# Shaping an antibody against 7,8-dihydroneopterin aldolase

The target, 7,8-dihydroneopterin aldolase from a Gemmatimonadota bacterium: MSELARITLSDMGVMGFHGHLAAEKELGQRFELDVELYVDVDAAGESDNLDDAVNYEKVYKLVESIVADNRFNLLEALATEIADTVYEEFDVEGLTLRIRKPHVPYCPNLGHVEIEVERGRTAE

The starting antibody Fv: VH: EVQLVQSGPELKKPGASVKVSCKASGYTFTDYGINWVRQAPGQGLEWMGWILPFSGITTYADDFKGRFVFSLDTSVSTAYLQISSLKAEDTAVYYCERGGVESNWGQGTLVTVSS VL: DIQVTQSPSSLSASVGDRVTITCITSTDVRSNINWYQQKPGKVPKLLISGANYLLPGVPSRFSGSGSGTDFTLTISSLQPEDVATYYCLQNKRLRGTFGQGTKVEIK

In silico complex, binder last:
């Protein structure tokens, strides 16, 4: 079993128009995301070649565009779309995606709601 | 005031190439993907593919892998569609469309392929 | 590529009629469906985003519903200016597929 390295994109803030309420779809809000990419440590380490490594700048920009360019009713649907797209487009062993929604209607003292999804091989 | 302005109509012979341009204004070009859409005379819309200007990530629909190439010049906020080895069935209006939560379409470019 | 079957391919109805257009996808696309209107000689116009969100400026007689594989565009009371061809587009995972279109005419 090959050893995995983890690349973490942390605290990505993106304006998006997701939610089931009309105000959320019209006005938007700032979502915060983490993306963990699990890659084969031997492949990237041996070549020291950018073309052989996962380009996390491209992952960042793709995730940003998905959040900004779509409307979903449910945070789970947005998370699934991001995770599936990144997993399909990039050659990673696995990924973990977290999305935080900072403003929860009718729950004023709640700091945020977070959804976490996984694809492929993650740690362990 | 988002505008996508496409190059003018083209008349080509089979086997030639054409390059359609789509110049964007009124927004930050690199923030949104550009879709390319074909509509043959009297027919429906066909999604050809998508390009994300900042990253260069491209996706082509299955029927458009090969002779159809998307490209960009971010210095002039312009997307391009190049079609090589033109065939009569390539005769159509080609649209660029800015993706996102609001949709903006170019005016279309008629490409006519005729001997 | 995900297949999209739109029905009917054409319809003719009277002013004031309720019109329903359906769009069925070959796989689950969740809510990744947009609806477009194209009037003769014009560029397409986005009416509905994310299956059910009506864009600003679109008349309230238009509505969208559905999730998964079955989607519907409804015009609650057809008006003369609604004569157009209507398209659904699935756009799951950055890959689009248009339905074949539904031409709507007034009797």

The site combines helices with a loop running from D69 to N73. The helices carry acids (E26, E81, D84, E88, E89), lysines (K25, K58, K61) and uncharged residues such as L62, S65 and A77.

Antibody residues are marked HC (heavy chain) or LC (light chain) and numbered sequentially along each chain; unmarked residues belong to the target. All structures and affinity changes here come from computation and would need checking in the laboratory.

## Step 1

What happens with HC G33→M in CDR-H1 and HC I57→T in CDR-H2? The starting antibody has no reliable placement on the target, so the old contacts are unknown.

Predicted affinity falls, and the start remains the running best. The variant's placement is also uncertain, leaving no structural explanation.

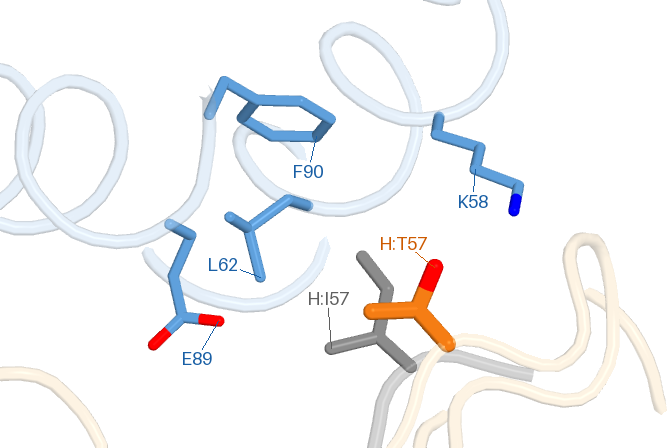
HC I57→T with target K58, L62, E89 and F90; close-ups show old side chains in gray, new ones in orange and target residues in blue. Dashes in these pictures mark polar contacts in a single prediction; the text goes by what most predictions agree on, which may be fewer bonds.

## Step 2

How does the design respond to LC S49→E in the framework and LC Y53→Q in CDR-L2, where contacts are likewise unknown?

The pair lowers predicted affinity and is dropped. No dependable binding geometry emerges to show why.

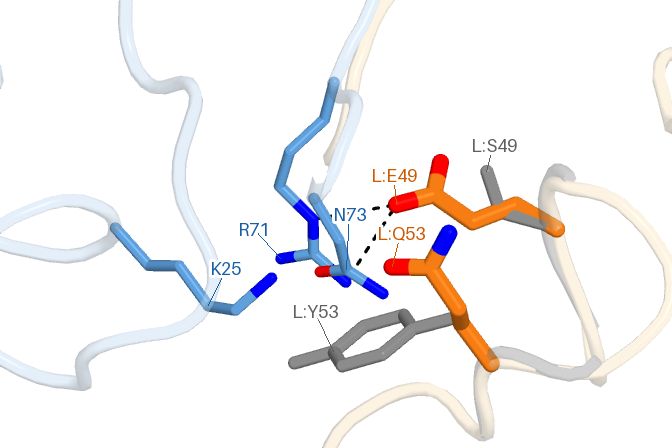
LC Y53→Q and LC S49→E with target K25, R71 and N73, the old binder overlaid on the new pose.

## Step 3

What does LC N32→H do at a CDR-L1 position with no established partners?

Predicted affinity falls, so asparagine stays. The complex is still too uncertain to interpret.

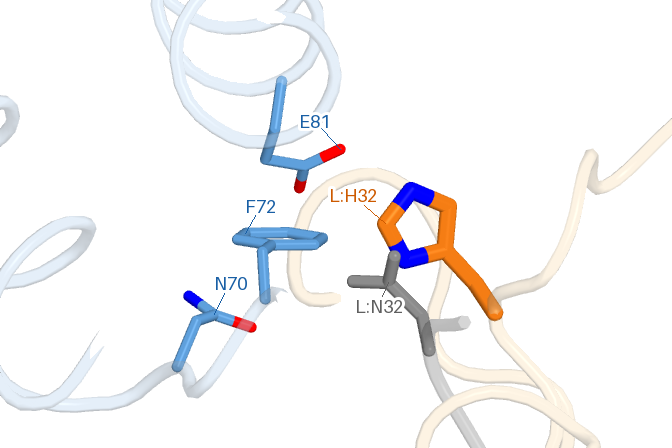
LC N32→H with target N70, F72 and E81.

## Step 4

What follows from LC L55→E in CDR-L2, replacing a leucine whose contacts are unknown?

Predicted affinity rises, making this the running best. The glutamate forms a salt bridge with R71, a charge pairing that may help settle the antibody against the target loop.

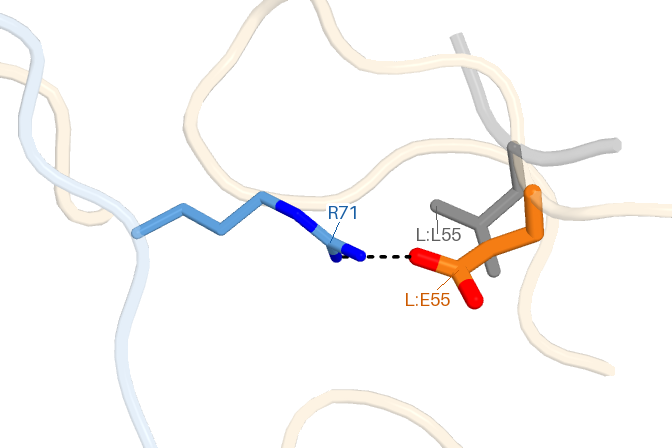
LC L55→E with target R71.

## Step 5

In CDR-L1, LC R30 lies against A77 and T80 and forms a salt bridge with E81, while LC N32 touches F72. What do LC R30→Y and LC N32→T change?

Together they raise predicted affinity, and both carry forward. The tyrosine rests against F72 and A77, and the threonine keeps the F72 contact. Elsewhere, LC S31 gains a hydrogen bond to N73 and HC I57 reaches E89, while HC V101 leaves N70. Aromatic packing may outweigh the lost salt bridge, but neither substitution is tested alone.

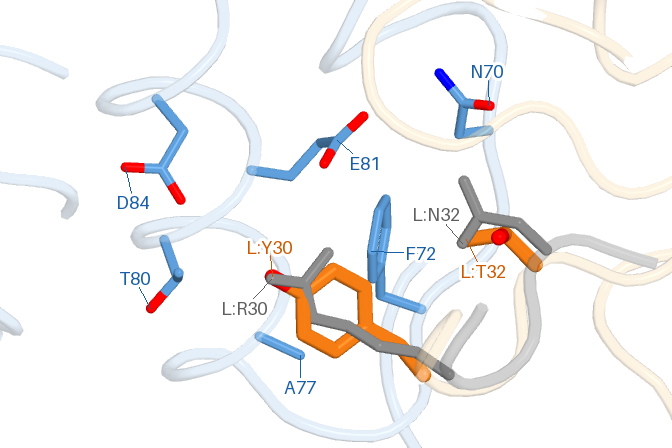
LC R30→Y and LC N32→T with target N70, F72, A77, T80, E81 and D84.

## Step 6

HC G100 in CDR-H3 grazes D69. LC R93 in CDR-L3 forms salt bridges with E81, D84 and E88, plus a backbone hydrogen bond to E81. How do HC G100→H and LC R93→T fare?

Predicted affinity falls, and neither is kept. The histidine and HC V101 gain backbone hydrogen bonds to D69. The threonine retains the backbone bond and touches T85, but makes no salt bridges. Losing the positive charge beside these acids probably costs more than the new contacts return, though the histidine could also contribute.

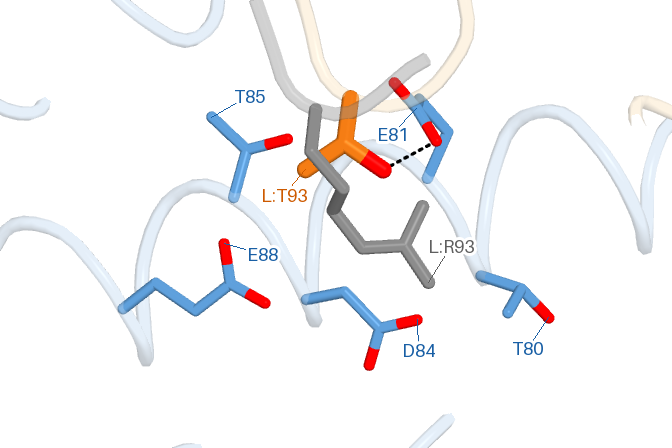
LC R93→T with target T80, E81, D84, T85 and E88.

## Step 7

LC Y53 in CDR-L2 sits against K25 and R71 and hydrogen-bonds to E26. What is the effect of LC Y53→H?

The smaller ring lowers predicted affinity, so tyrosine stays. Histidine still touches K25 and R71 but hydrogen-bonds to R71 instead, suggesting that tyrosine's reach to E26 matters. Farther away, HC L52 loses S65 and HC F54 gains E57.

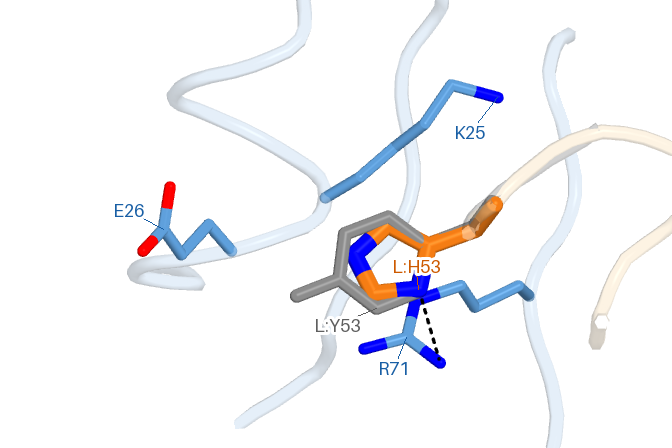
LC Y53→H with target K25, E26 and R71.

## Step 8

HC S55 in CDR-H2 meets K58 through packing and a backbone hydrogen bond, and LC R93 pairs with its acidic partners. What comes of HC S55→E with LC R93→S?

Predicted affinity falls sharply, leaving the running best unchanged. Despite its complementary charge, the glutamate only brushes K58. The new serine keeps just the backbone bond to E81. Both losses plausibly matter, and their shares cannot be separated.

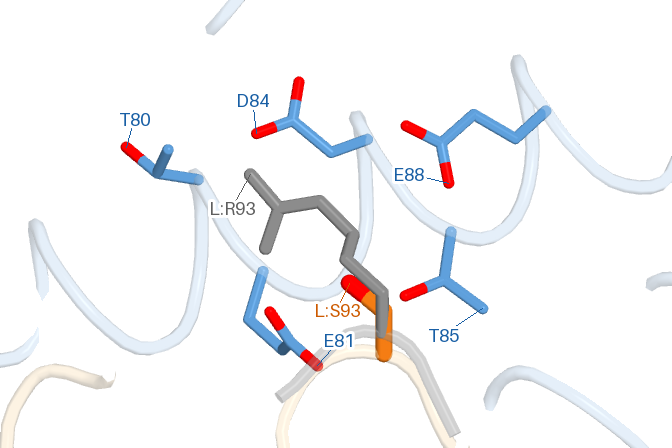
LC R93→S with target T80, E81, D84, T85 and E88.

## Step 9

HC I57 in CDR-H2 leans on L62 and E89. What does HC I57→E do there?

It brings a large fall in predicted affinity and is discarded. The isoleucine's packing disappears, and a negative charge now sits close to E89. Repulsion and lost hydrophobic contact are the likely causes. Among other shifts, HC L52 comes away from K61 and S65.

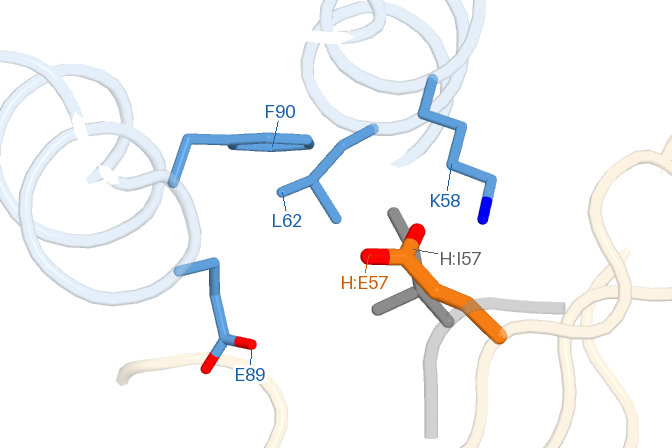
HC I57→E with target K58, L62, E89 and F90.

## Step 10

HC F54 in CDR-H2 rests on K61, while LC N52 in CDR-L2 lightly contacts K25 and N73. How do HC F54→M and LC N52→L compare?

Predicted affinity falls, and the pair is set aside. Methionine makes only marginal contact with K61, as does leucine with N73. The flexible methionine may cover the lysine less well, and leucine's side chain offers its polar neighbours no hydrogen bond.

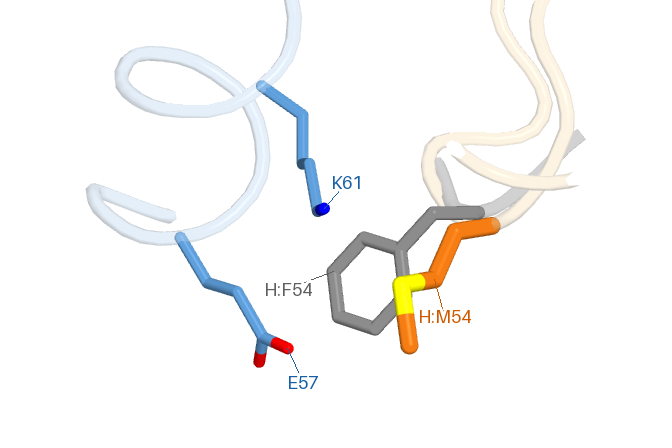
HC F54→M with target E57 and K61.

## Step 11

With HC G100 just reaching D69 and LC T32 touching F72, what results from HC G100→S and LC T32→L?

A rise in predicted affinity makes this the running best. Serine hydrogen-bonds to the backbone of D69, and leucine spans N70, F72 and E81. HC V101 also regains N70, LC Y30 reaches E81, and LC N52 hydrogen-bonds to K25. The pair appears to fit the target loop more closely, though either substitution could supply most of the gain.

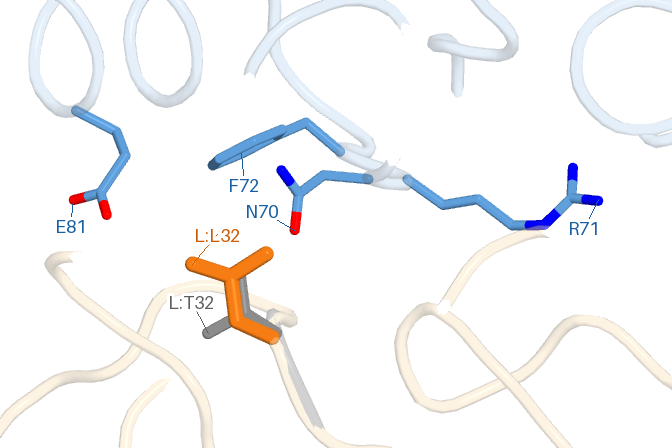
LC T32→L with target N70, R71, F72 and E81.

## Step 12

HC L52 in CDR-H2 contacts K61 and S65, and LC G50 in CDR-L2 skims R71. What happens with HC L52→R and LC G50→L?

Predicted affinity falls steeply, and both are dropped. The antibody can no longer be placed reliably. Arginine might repel K61, or leucine might crowd R71, but there are no trustworthy contacts to check either idea.

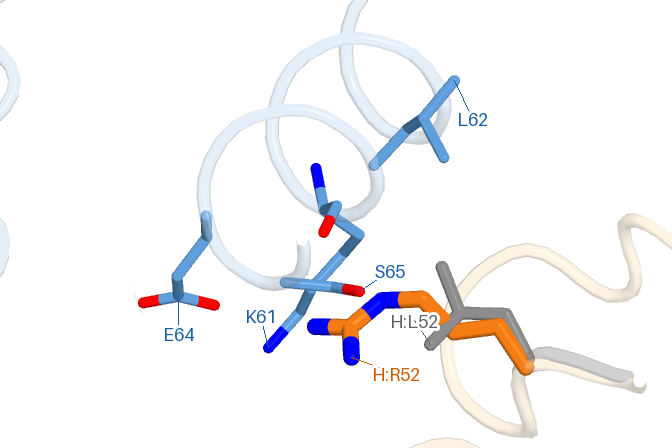
HC L52→R with target K61, L62, E64 and S65, the variant overlaid on the earlier design's pose.

## Step 13

LC N52 hydrogen-bonds to K25, and LC R93 now forms salt bridges with E81 and D84. Where do LC N52→E and LC R93→Y lead?

Predicted affinity falls a long way, so the running best stands. Glutamate gains a salt bridge with K25. Tyrosine preserves the backbone bond to E81 and packing against D84, but carries no charge to pair with them. Contacts from HC L52 to S65 and LC Y30 to E81 also disappear. As in steps 6 and 8, removing the arginine is a likely cost, though it never changes alone.

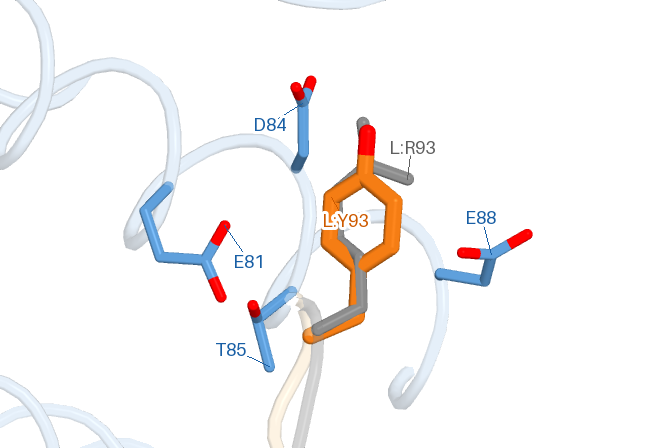
LC R93→Y with target E81, D84, T85 and E88.

## Step 14

HC F54 touches E57 and K61, while HC V101 in CDR-H3 meets F17, N70 and R71. What do HC F54→L and HC V101→I bring?

Predicted affinity rises, and both are kept. Leucine retains only K61. Isoleucine gives up F17 but lies along D69, N70 and R71, with a backbone hydrogen bond to D69. Elsewhere, LC L94 gains L62 and E89, and HC D31 no longer sits near the like-charged E64, while HC W50 loses L62 and HC L52 loses K61. A closer loop fit and less repulsion may explain the pair's advantage.

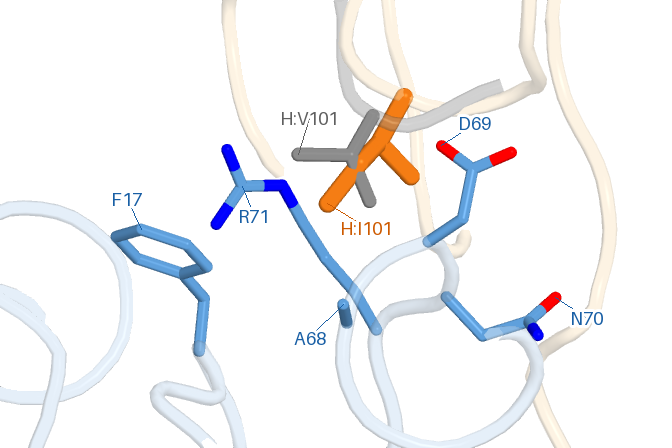
HC V101→I with target F17, A68, D69, N70 and R71.

## What this target wants

Step 14 gives the best design overall: VH: EVQLVQSGPELKKPGASVKVSCKASGYTFTDYGINWVRQAPGQGLEWMGWILPLSGITTYADDFKGRFVFSLDTSVSTAYLQISSLKAEDTAVYYCERGSIESNWGQGTLVTVSS VL: DIQVTQSPSSLSASVGDRVTITCITSTDVYSLINWYQQKPGKVPKLLISGANYLEPGVPSRFSGSGSGTDFTLTISSLQPEDVATYYCLQNKRLRGTFGQGTKVEIK

Relative to the start, it carries HC F54→L, HC G100→S, HC V101→I, LC R30→Y, LC N32→L and LC L55→E. Its predicted affinity is far higher, and its interface is modelled with confidence.

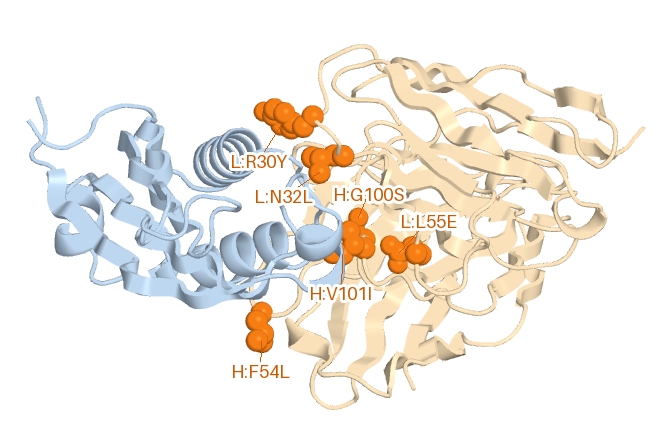
The whole final complex, with the target pale blue, the binder pale orange and side chains that differ from the start as orange spheres.

Around the D69–N73 loop, the predictions favor aromatic or aliphatic packing from LC Y30, LC L32 and HC I101, alongside small polar residues that make hydrogen bonds: HC S100, LC S31, LC S49 and LC N91. They also favor tyrosine at LC 53, reaching E26, and glutamate at LC 55, although its early salt bridge with R71 is not among the final contacts.

Along the helices, they favor a long, positive side chain at LC 93, facing E81, D84 and E88. Hydrophobic residues at HC 52, HC 54, HC 57 and LC 94 cover the surface around K61, L62, S65 and F90.

The clearest things to avoid are an acid at HC 57 and histidine at LC 53. Paired substitutions also argue, less directly, against removing LC R93 or combining arginine at HC 52 with bulk at LC 50.